# Mutations in a nanobody designed against NTF2-related export protein

Target, NTF2-related export protein: MNSDIKAKVESCARTADTFTRLYYASVDNRRHQIGRLYLDNATLSWNGNGATGRQMIESYFLELPTSNHQLNTLDAQPILDPAVANQLTYLIMAGGTVKFAHQPIRNFQQTFIVTAENDKWKVASDCYRLQEV

Starting nanobody (VHH): EVQLVESGGGLVQPGGSLRLSCAASGFTFDNYSMSWVRQAPGKGLEWVATINQFGSSTDYVDSVKGRFTISRDNAKKSLYLQMNSLRAEDTAVYYCAAESSFDLDDSDSSRYRGQGTLVTVSS

Modelled complex:
């Protein structure tokens, strides 16, 4: 692997690690701010329920029960031909367990497409799925 | 502990050059955009230049374009400002500043600034 490609993969991994730590801490503990992580025109599919646009996504999360996520797996890679031209874009795949208030612990899988807009990382696309433990 | 330590300031004649450095520690350097800001005697803070977290995009205030070059070395966790063709109006304390590349931190600690290094441009 040439050194330029290796550096890009390593930067992707570090960005994904920091992003997901911030993301799950925010959804669990600072949920009123979660909309700041999304593009204005972002899309969400949350366990089959859709929301489009930052405002609708924020409203959707605020209606969910309080949660505690534990991240167990994380994979990330740069997207070579991104849908948003000239913006660095990453695919991030996270998995682990979640405890919603008054519900049993369940497995979750979440896939993000994130892009750097004005030097800030934003979610363009978000797909969240709950599974039985 | 977060630290941003500037160095390389000093006295220089008009038309001269200086290279400022900023050594960073206590945070994940390559998750931050980095900037130089300056404060001339008796004036407010003025933004000078910014470089994104990867070093792939830079921007400058008009008064320094073509004279100043911002760069970073993520392996050494360092930020630089090469200042050429210095003018008397460039006299200021120069500060290294970091801003998180993530817009979710509701703490002012997501933005850091060093203690500054003095640049004096005088005959």
């Amino acid at each position: 692997m040439n050194s330029d490609i290796k550096a890009k993969v390593e930067s992707c991994a570090r960005t994904a690690d920091t992003f997901t730590r911030l993301y799950y801490a925010s959804v669990d503990n600072r949920r009123h701010q979660i909309g700041r992580l999304y593009l204005d025109n972002a899309t969400l599919s949350w366990n089959g329920n859709g929301a489009t646009g930052r405002q609708m996504i924020e409203s959707y999360f605020l209606e969910l029960p309080t949660s505690n996520h534990q991240l167990n797996t994380l994979d990330a890679q740069p997207i070579l031909d991104p849908a948003v031209a000239n913006q660095l874009t990453y695919l991030i795949m996270a998995g682990g367990t979640v405890k919603f208030a008054h519900q049993p612990i369940r497995n979750f899988q979440q896939t993000f497409i994130v892009t750097a807009e004005n030097d800030k990382w934003k979610v363009a696309s978000d797909c969240y799925r709950l599974q039985e433990v | 502990e977060v630290q941003l330590v500037e160095s390389g300031g000093g006295l220089v004649q008009p038309g001269g050059s200086l290279r400022l450095s900023c050594a960073a520690s206590g945070f994940t350097f390559d998750n931050y955009s980095m900037s130089w800001v300056r404060q001339a005697p008796g004036k407010g803070l003025e933004w000078v230049a910014t470089i994104n977290q990867f070093g792939s995009s830079t921007d400058y205030v008009d008064s320094v374009k073509g004279r100043f070059t911002i760069s970073r070395d993520n392996a050494k966790k360092s930020l630089y400002l090469q200042m050429n063709s210095l003018r008397a109006e460039d006299t200021a304390v120069y500060y290294c500043a970091a801003e998180s590349s993530f817009d979710l931190d509701d703490s002012d600690s997501s933005r850091y600034r060093g203690q500054g290094t003095l640049v004096t441009v005088s005959s």

Residues are numbered sequentially along each chain, not by an antibody scheme. The target site combines a helical face, including Arg14, Thr15, Thr18, Phe19 and Leu22, with a strand carrying Lys120, Trp121 and Lys122 and with loop residues Leu88 and Asp119. The binder's CDR1 meets the helix, CDR2 lies by Leu88 and Trp121, and CDR3 spans helix and strand.

All structures and outcomes here are computed rather than measured. Each candidate derives from the parent sequence, the best design at that point.

## 1. Phe54His + Leu104Ile

Binder Phe54 (CDR2) rests against target Ser11, Leu88 and Trp121, and Leu104 (CDR3) against target Leu22. Put simply, the mutated binder is predicted to hold about as tightly as before. His54 trades Trp121 for a hydrogen bond to target Tyr90, while Ile104 adds target Leu37. These changes may offset each other; neither mutation is kept.

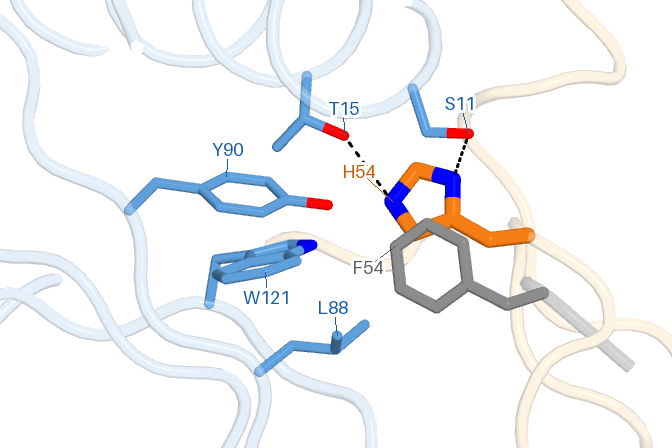
Phe54His, with the old side chain gray, the new one orange, and target Ser11, Leu88, Tyr90 and Trp121 blue. Only one of the repeated predictions is pictured each time, with dashes for its possible hydrogen bonds; a bond that most other predictions lack is treated as absent in the text.

## 2. Asp106Gln

Binder Asp106 (CDR3) has no stable target contact. The computed consequence of mutating it is essentially no difference. Gln106 only grazes target Arg30 and Gln33, suggesting a peripheral position, and the parent sequence stands.

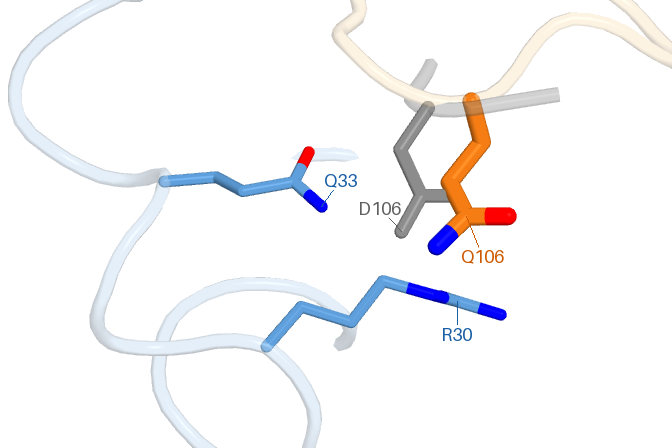
Asp106Gln with target Arg30 and Gln33.

## 3. Phe54Leu

An aliphatic side chain replaces the CDR2 ring that touches target Ser11, Leu88 and Trp121. Relative to the parent sequence, the candidate is a poorer predicted binder and is dropped. It cannot be placed reliably, so contacts offer no explanation.

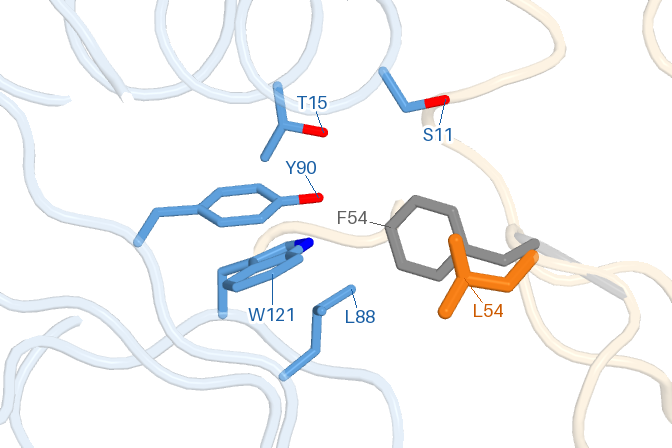
Phe54Leu laid onto the parent's pose, with target Ser11, Leu88 and Trp121.

## 4. Asn31Ser

Binder Asn31 (CDR1) lies against and hydrogen-bonds to target Thr18. With serine, predicted binding is down, and Asn31 stays. Ser31 only brushes target Arg14, Thr15 and Thr18, probably being too short to bond well. New contacts from binder Thr28 to target Thr18 and binder Asp105 to target Arg36 apparently do not compensate.

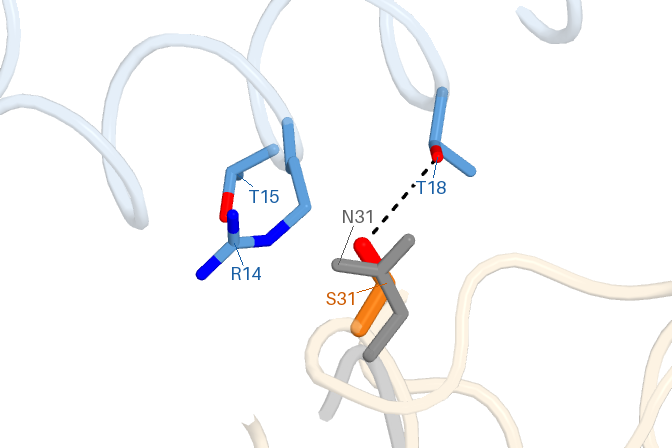
Asn31Ser with target Arg14, Thr15 and Thr18.

## 5. Phe54Val

A small, branched side chain replaces the binder ring beside target Ser11, Leu88 and Trp121. With this mutation, the binder is expected to underperform the parent sequence, which is retained. Valine may reach too little of this surface, but there is no dependable pose to confirm that.

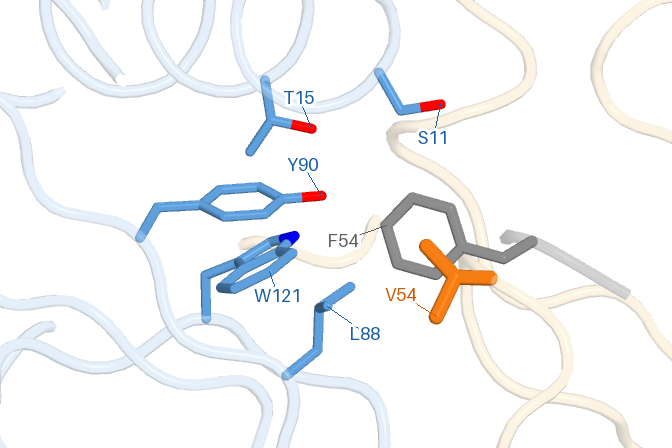
Phe54Val with target Ser11, Leu88 and Trp121.

## 6. Glu99Trp + Asp106Gln

In CDR3, Glu99 forms a salt bridge with target Lys120, while Asp106 has no steady partner. The pair is predicted to loosen binding and is discarded. The pose is uncertain. Since Asp106Gln alone changes little, exchanging the salt bridge for a bulky ring is the likelier cause.

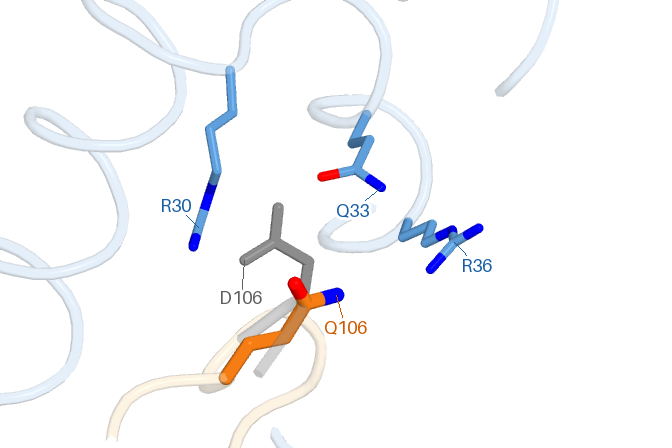
Asp106Gln from this pair, with target Arg30, Gln33 and Arg36.

## 7. Ser101Asp + Leu104Thr

Binder Ser101 (CDR3) bonds backbone to backbone with target Trp121, and binder Leu104 touches target Leu22. The modelled consequence is a large loss of binding, and neither mutation is kept. No reliable pose emerges. An acid near target Asp119, reduced hydrophobic cover of Leu22, or both could be responsible.

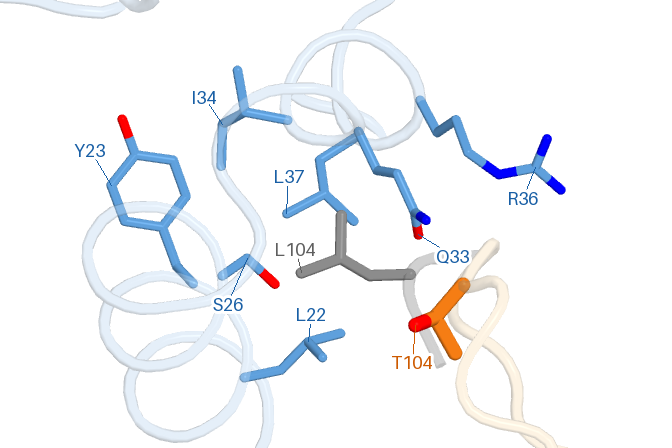
Leu104Thr with target Leu22, Gln33, Arg36 and Leu37.

## 8. Gln53Met

Binder Gln53 (CDR2) lies on target Trp121 and hydrogen-bonds to it. Methionine makes a better predicted binder, which becomes the parent sequence. Met53 contacts target Trp121 and Asp119, with a backbone hydrogen bond to the latter, and binder Asp103 gains a salt bridge to target Arg36. A flexible nonpolar chain plausibly suits the indole better than an amide does.

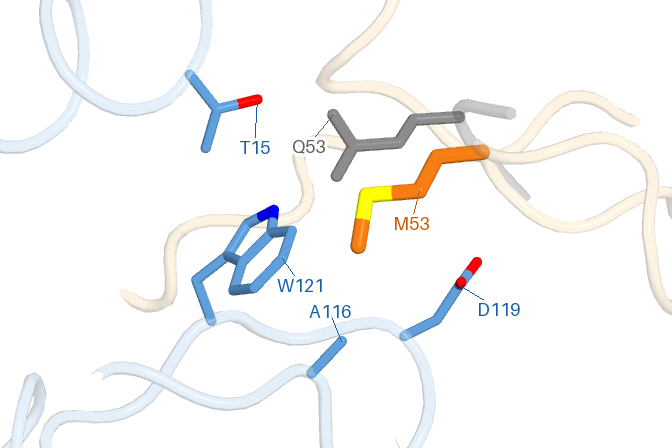
Gln53Met with target Ala116, Asp119 and Trp121.

## 9. Ser101Tyr

A large ring replaces the CDR3 serine whose backbone pairs with target Trp121. Computed binding falls, so Ser101 stays. Tyr101 keeps that pairing, touches target Ala116, Asp119 and Trp121, and hydrogen-bonds to Asp119. However, binder Met53 no longer rests on Asp119, nor binder Phe54 on Ala116, suggesting that the ring crowds CDR2 aside.

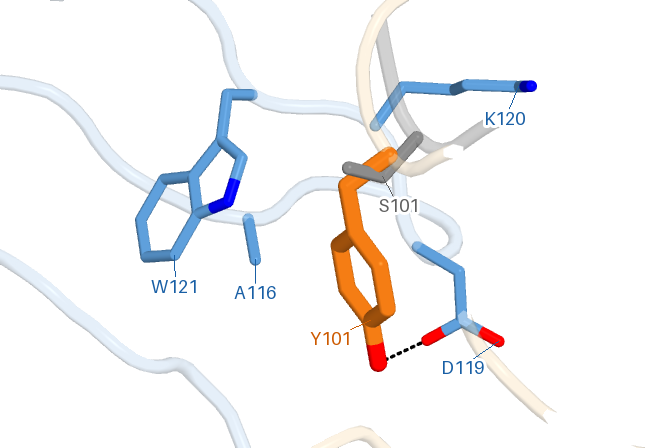
Ser101Tyr with target Ala116, Asp119 and Trp121.

## 10. Asp105Glu

Binder Asp105 (CDR3) hydrogen-bonds to target Gln33. With glutamate, the binder is expected to track the parent sequence closely, and the mutation is not adopted. Glu105 instead forms a salt bridge with target Arg21, apparently an even trade of polar contacts.

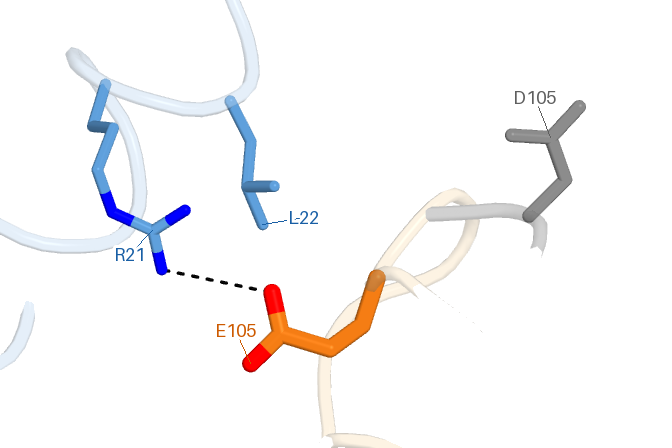
Asp105Glu, with the old binder laid onto the new pose, beside target Arg21 and Leu22.

## 11. Asn31Ser

In the Met53 background, binder Asn31 hydrogen-bonds to target Thr15 and Thr18. Put simply, serine is predicted to make the binder hold less tightly, and it is rejected. Ser31 makes only glancing contact with both threonines, again suggesting that the amide's reach matters.

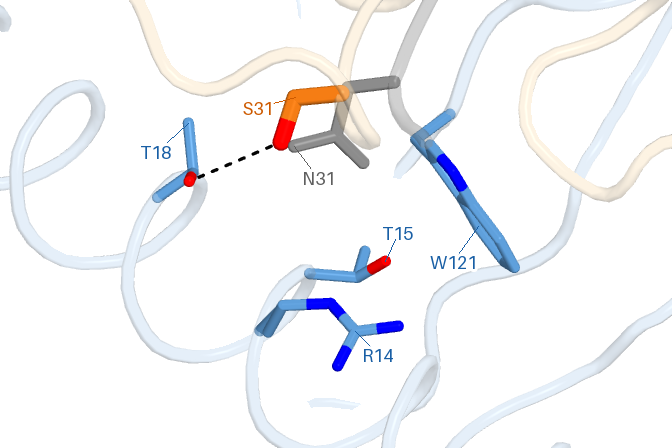
Asn31Ser with target Thr15, Thr18 and Trp121.

## 12. Asn31Gly + Phe102Pro

Binder Asn31 bonds to target Thr15 and Thr18, while Phe102 (CDR3) sits among target Thr18, Phe19, Leu22 and Trp121. The computed effect on complex formation is a large loss, leaving the parent sequence unchanged. No trustworthy pose results. The pair removes an amide and an aromatic anchor and may distort both loops, but these effects cannot be separated.

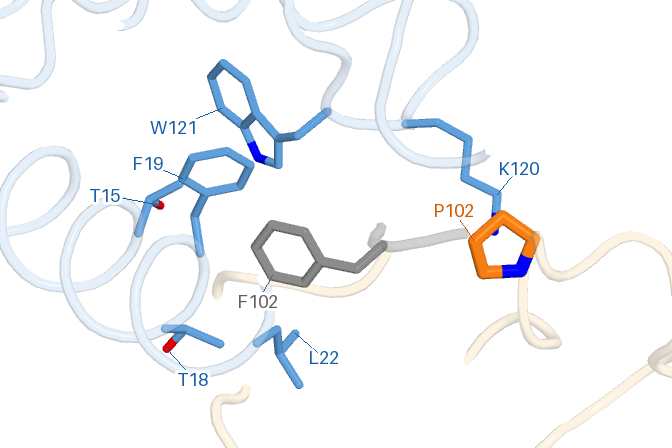
Phe102Pro laid onto the parent's pose, with target Thr18, Phe19, Leu22 and Trp121.

## 13. Thr28Asp

Binder Thr28 (CDR1) leans on target Arg14. Relative to the parent sequence, aspartate gives a better predicted binder and is carried forward with Met53. Asp28 keeps the contact and adds a salt bridge, while binder Asn31 gains a hydrogen bond to target Trp121. The charge pairing probably helps outweigh binder Lys77 approaching Arg14 and binder Leu104 leaving target Leu22.

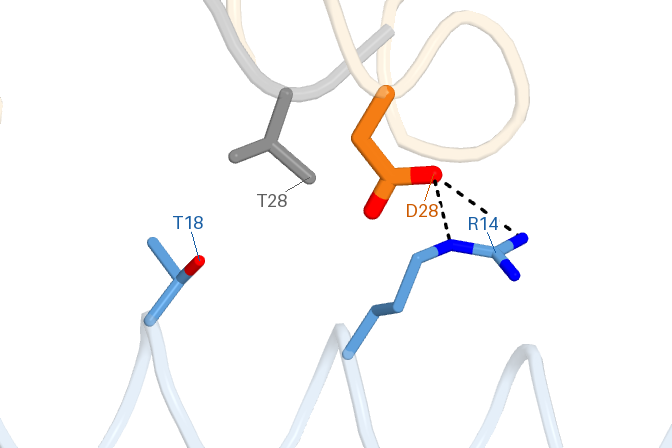
Thr28Asp with target Arg14 and Thr18.

## 14. Ser33His

Binder Ser33 (CDR1) only skims target Asp119. With histidine, predicted binding is down, and serine is retained. His33 rests on Asp119 and hydrogen-bonds to its backbone, while binder Asp105 loses contact with target Leu22. These contacts do not clearly explain the decline.

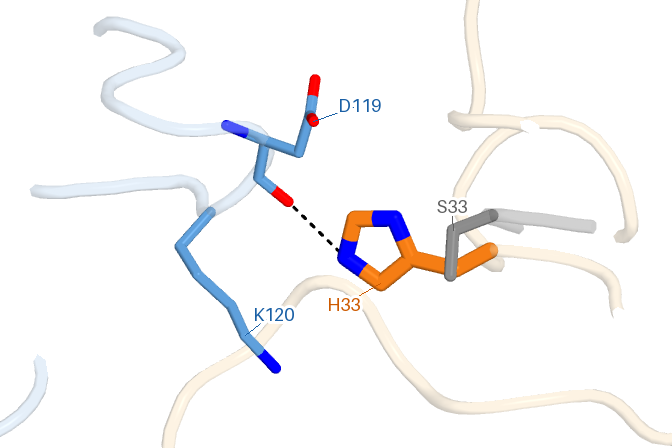
Ser33His with target Asp119 and Lys120.

## 15. Asp30Glu

Binder Asp30 (CDR1) forms a salt bridge with target Arg14. With glutamate, the binder is expected to underperform the parent sequence, so Asp30 stays. Glu30 keeps the bridge and hydrogen-bonds to target Ser11, but binder Asp28 loses its close fit against Arg14, and binder Leu104 its backbone bond to target Arg30. The longer acid may unsettle the fit.

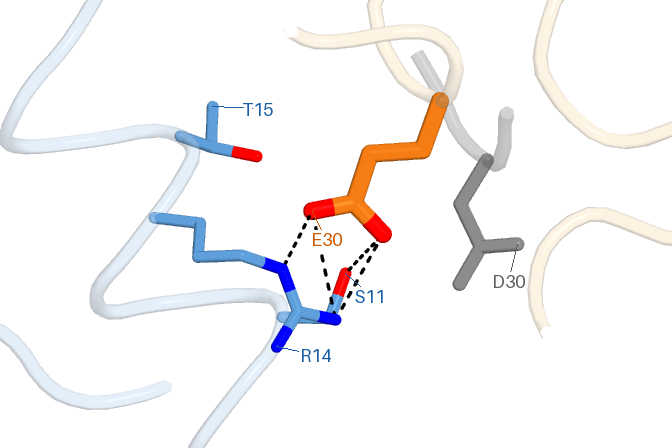
Asp30Glu with target Ser11, Arg14 and Thr15.

## 16. Phe54Ile + Ser101Ala

Binder Phe54 now touches target Leu88, Ala116 and Trp121, and binder Ser101 bonds to the backbones of target Asp119 and Trp121. Together the mutations are predicted to tighten binding, and both enter the parent sequence. Ile54 retains only Leu88, and Ala101 only the Trp121 bond. Binder Ser33 gains contact with Asp119, and binder Glu99 regains its salt bridge to target Lys120. Smaller side chains may let the loops settle, though neither mutation can be credited alone.

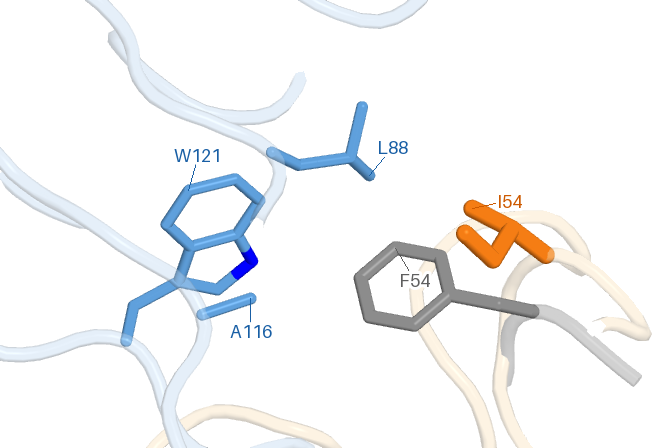
Phe54Ile with target Leu88, Ala116 and Trp121.

## 17. Ser100Ile

Binder Ser100 (CDR3) makes a backbone hydrogen bond to target Lys120. The predicted consequence of isoleucine is a large loss of binding, and it is discarded. The pose is unresolved, but a bulky, branched residue might keep CDR3 from lying along the target strand.

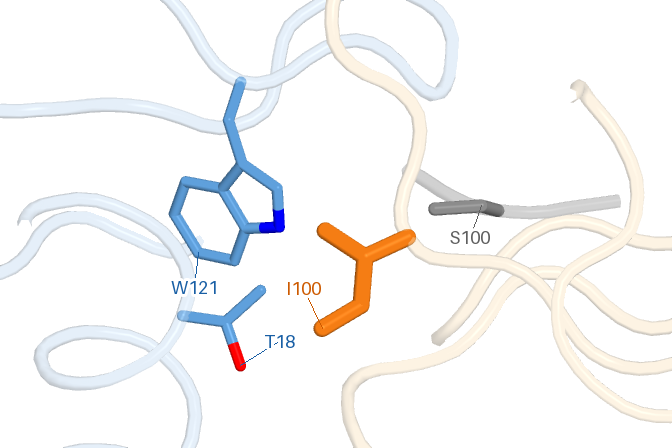
Ser100Ile with target Thr18 and Trp121.

## 18. Asp30Ser + Ile54Tyr

Binder Asp30 bonds to target Ser11 and pairs with Arg14, while binder Ile54 touches target Leu88. This candidate is a far poorer predicted binder and is dropped. Tyr54 contacts target Ser11, Leu88 and Trp121 and hydrogen-bonds to Thr15 and Tyr90. Ser30, however, scarcely reaches Arg14, binder Asp28 no longer rests on it, and binder Asn31 loses its bonds to Thr15 and Trp121. Disruption of CDR1 is the likely cost, and either mutation could contribute.

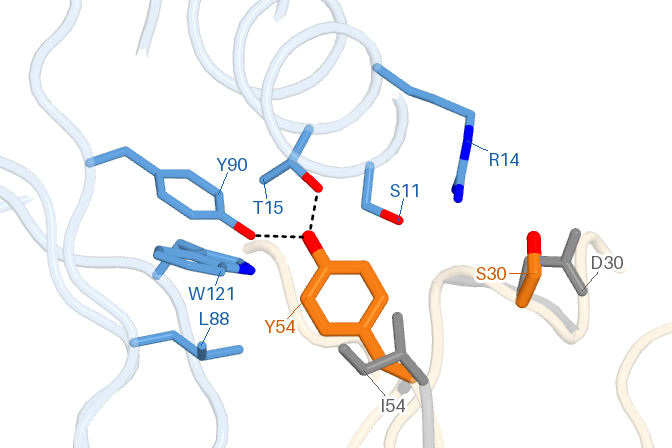
Asp30Ser + Ile54Tyr, with the old binder laid onto the new pose, beside target Ser11, Arg14, Leu88 and Tyr90.

## Final design and target preferences

The best design is candidate 16, carrying Thr28Asp + Gln53Met + Phe54Ile + Ser101Ala. It is predicted to bind far better than the start, with a confidently modelled interface.

Final sequence: EVQLVESGGGLVQPGGSLRLSCAASGFDFDNYSMSWVRQAPGKGLEWVATINMIGSSTDYVDSVKGRFTISRDNAKKSLYLQMNSLRAEDTAVYYCAAESAFDLDDSDSSRYRGQGTLVTVSS

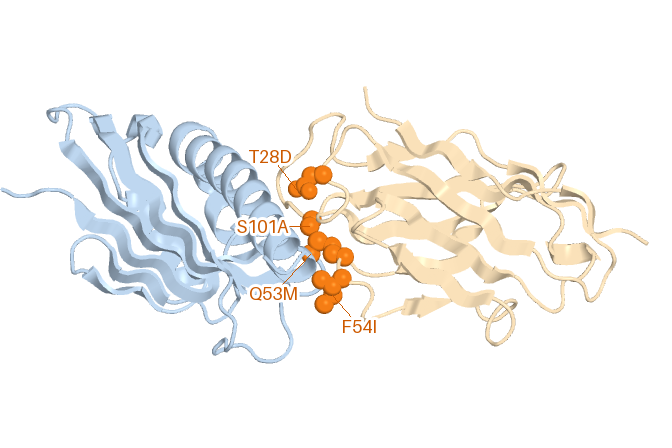
The final complex, with the target pale blue, the binder pale orange and side chains that differ from the start as orange spheres.

In CDR1, the predictions favor short acids at 28 and 30 to pair with target Arg14, and asparagine at 31 for hydrogen bonding. In CDR2, they favor methionine at 53 against target Trp121. Binder position 54 follows no simple rule: isoleucine against target Leu88 is favored alongside Ala101, yet leucine and valine each fare worse than phenylalanine in the starting background.

In CDR3, the favored design has small residues at 100 and 101 along the target strand, Phe102 between helix and strand, and nonpolar Leu104 near target Leu37. Its Glu99 pairs with target Lys120, and its Asp103 with target Arg36 and Lys122. Binder positions 105 and 106 tolerate the polar replacements tested.

The predictions disfavor bulk at binder positions 33, 100, 101 and probably 99, a longer acid at 30, and a shorter side chain at 31. Extra contacts at one position are no sure gain, especially when other residues lose theirs.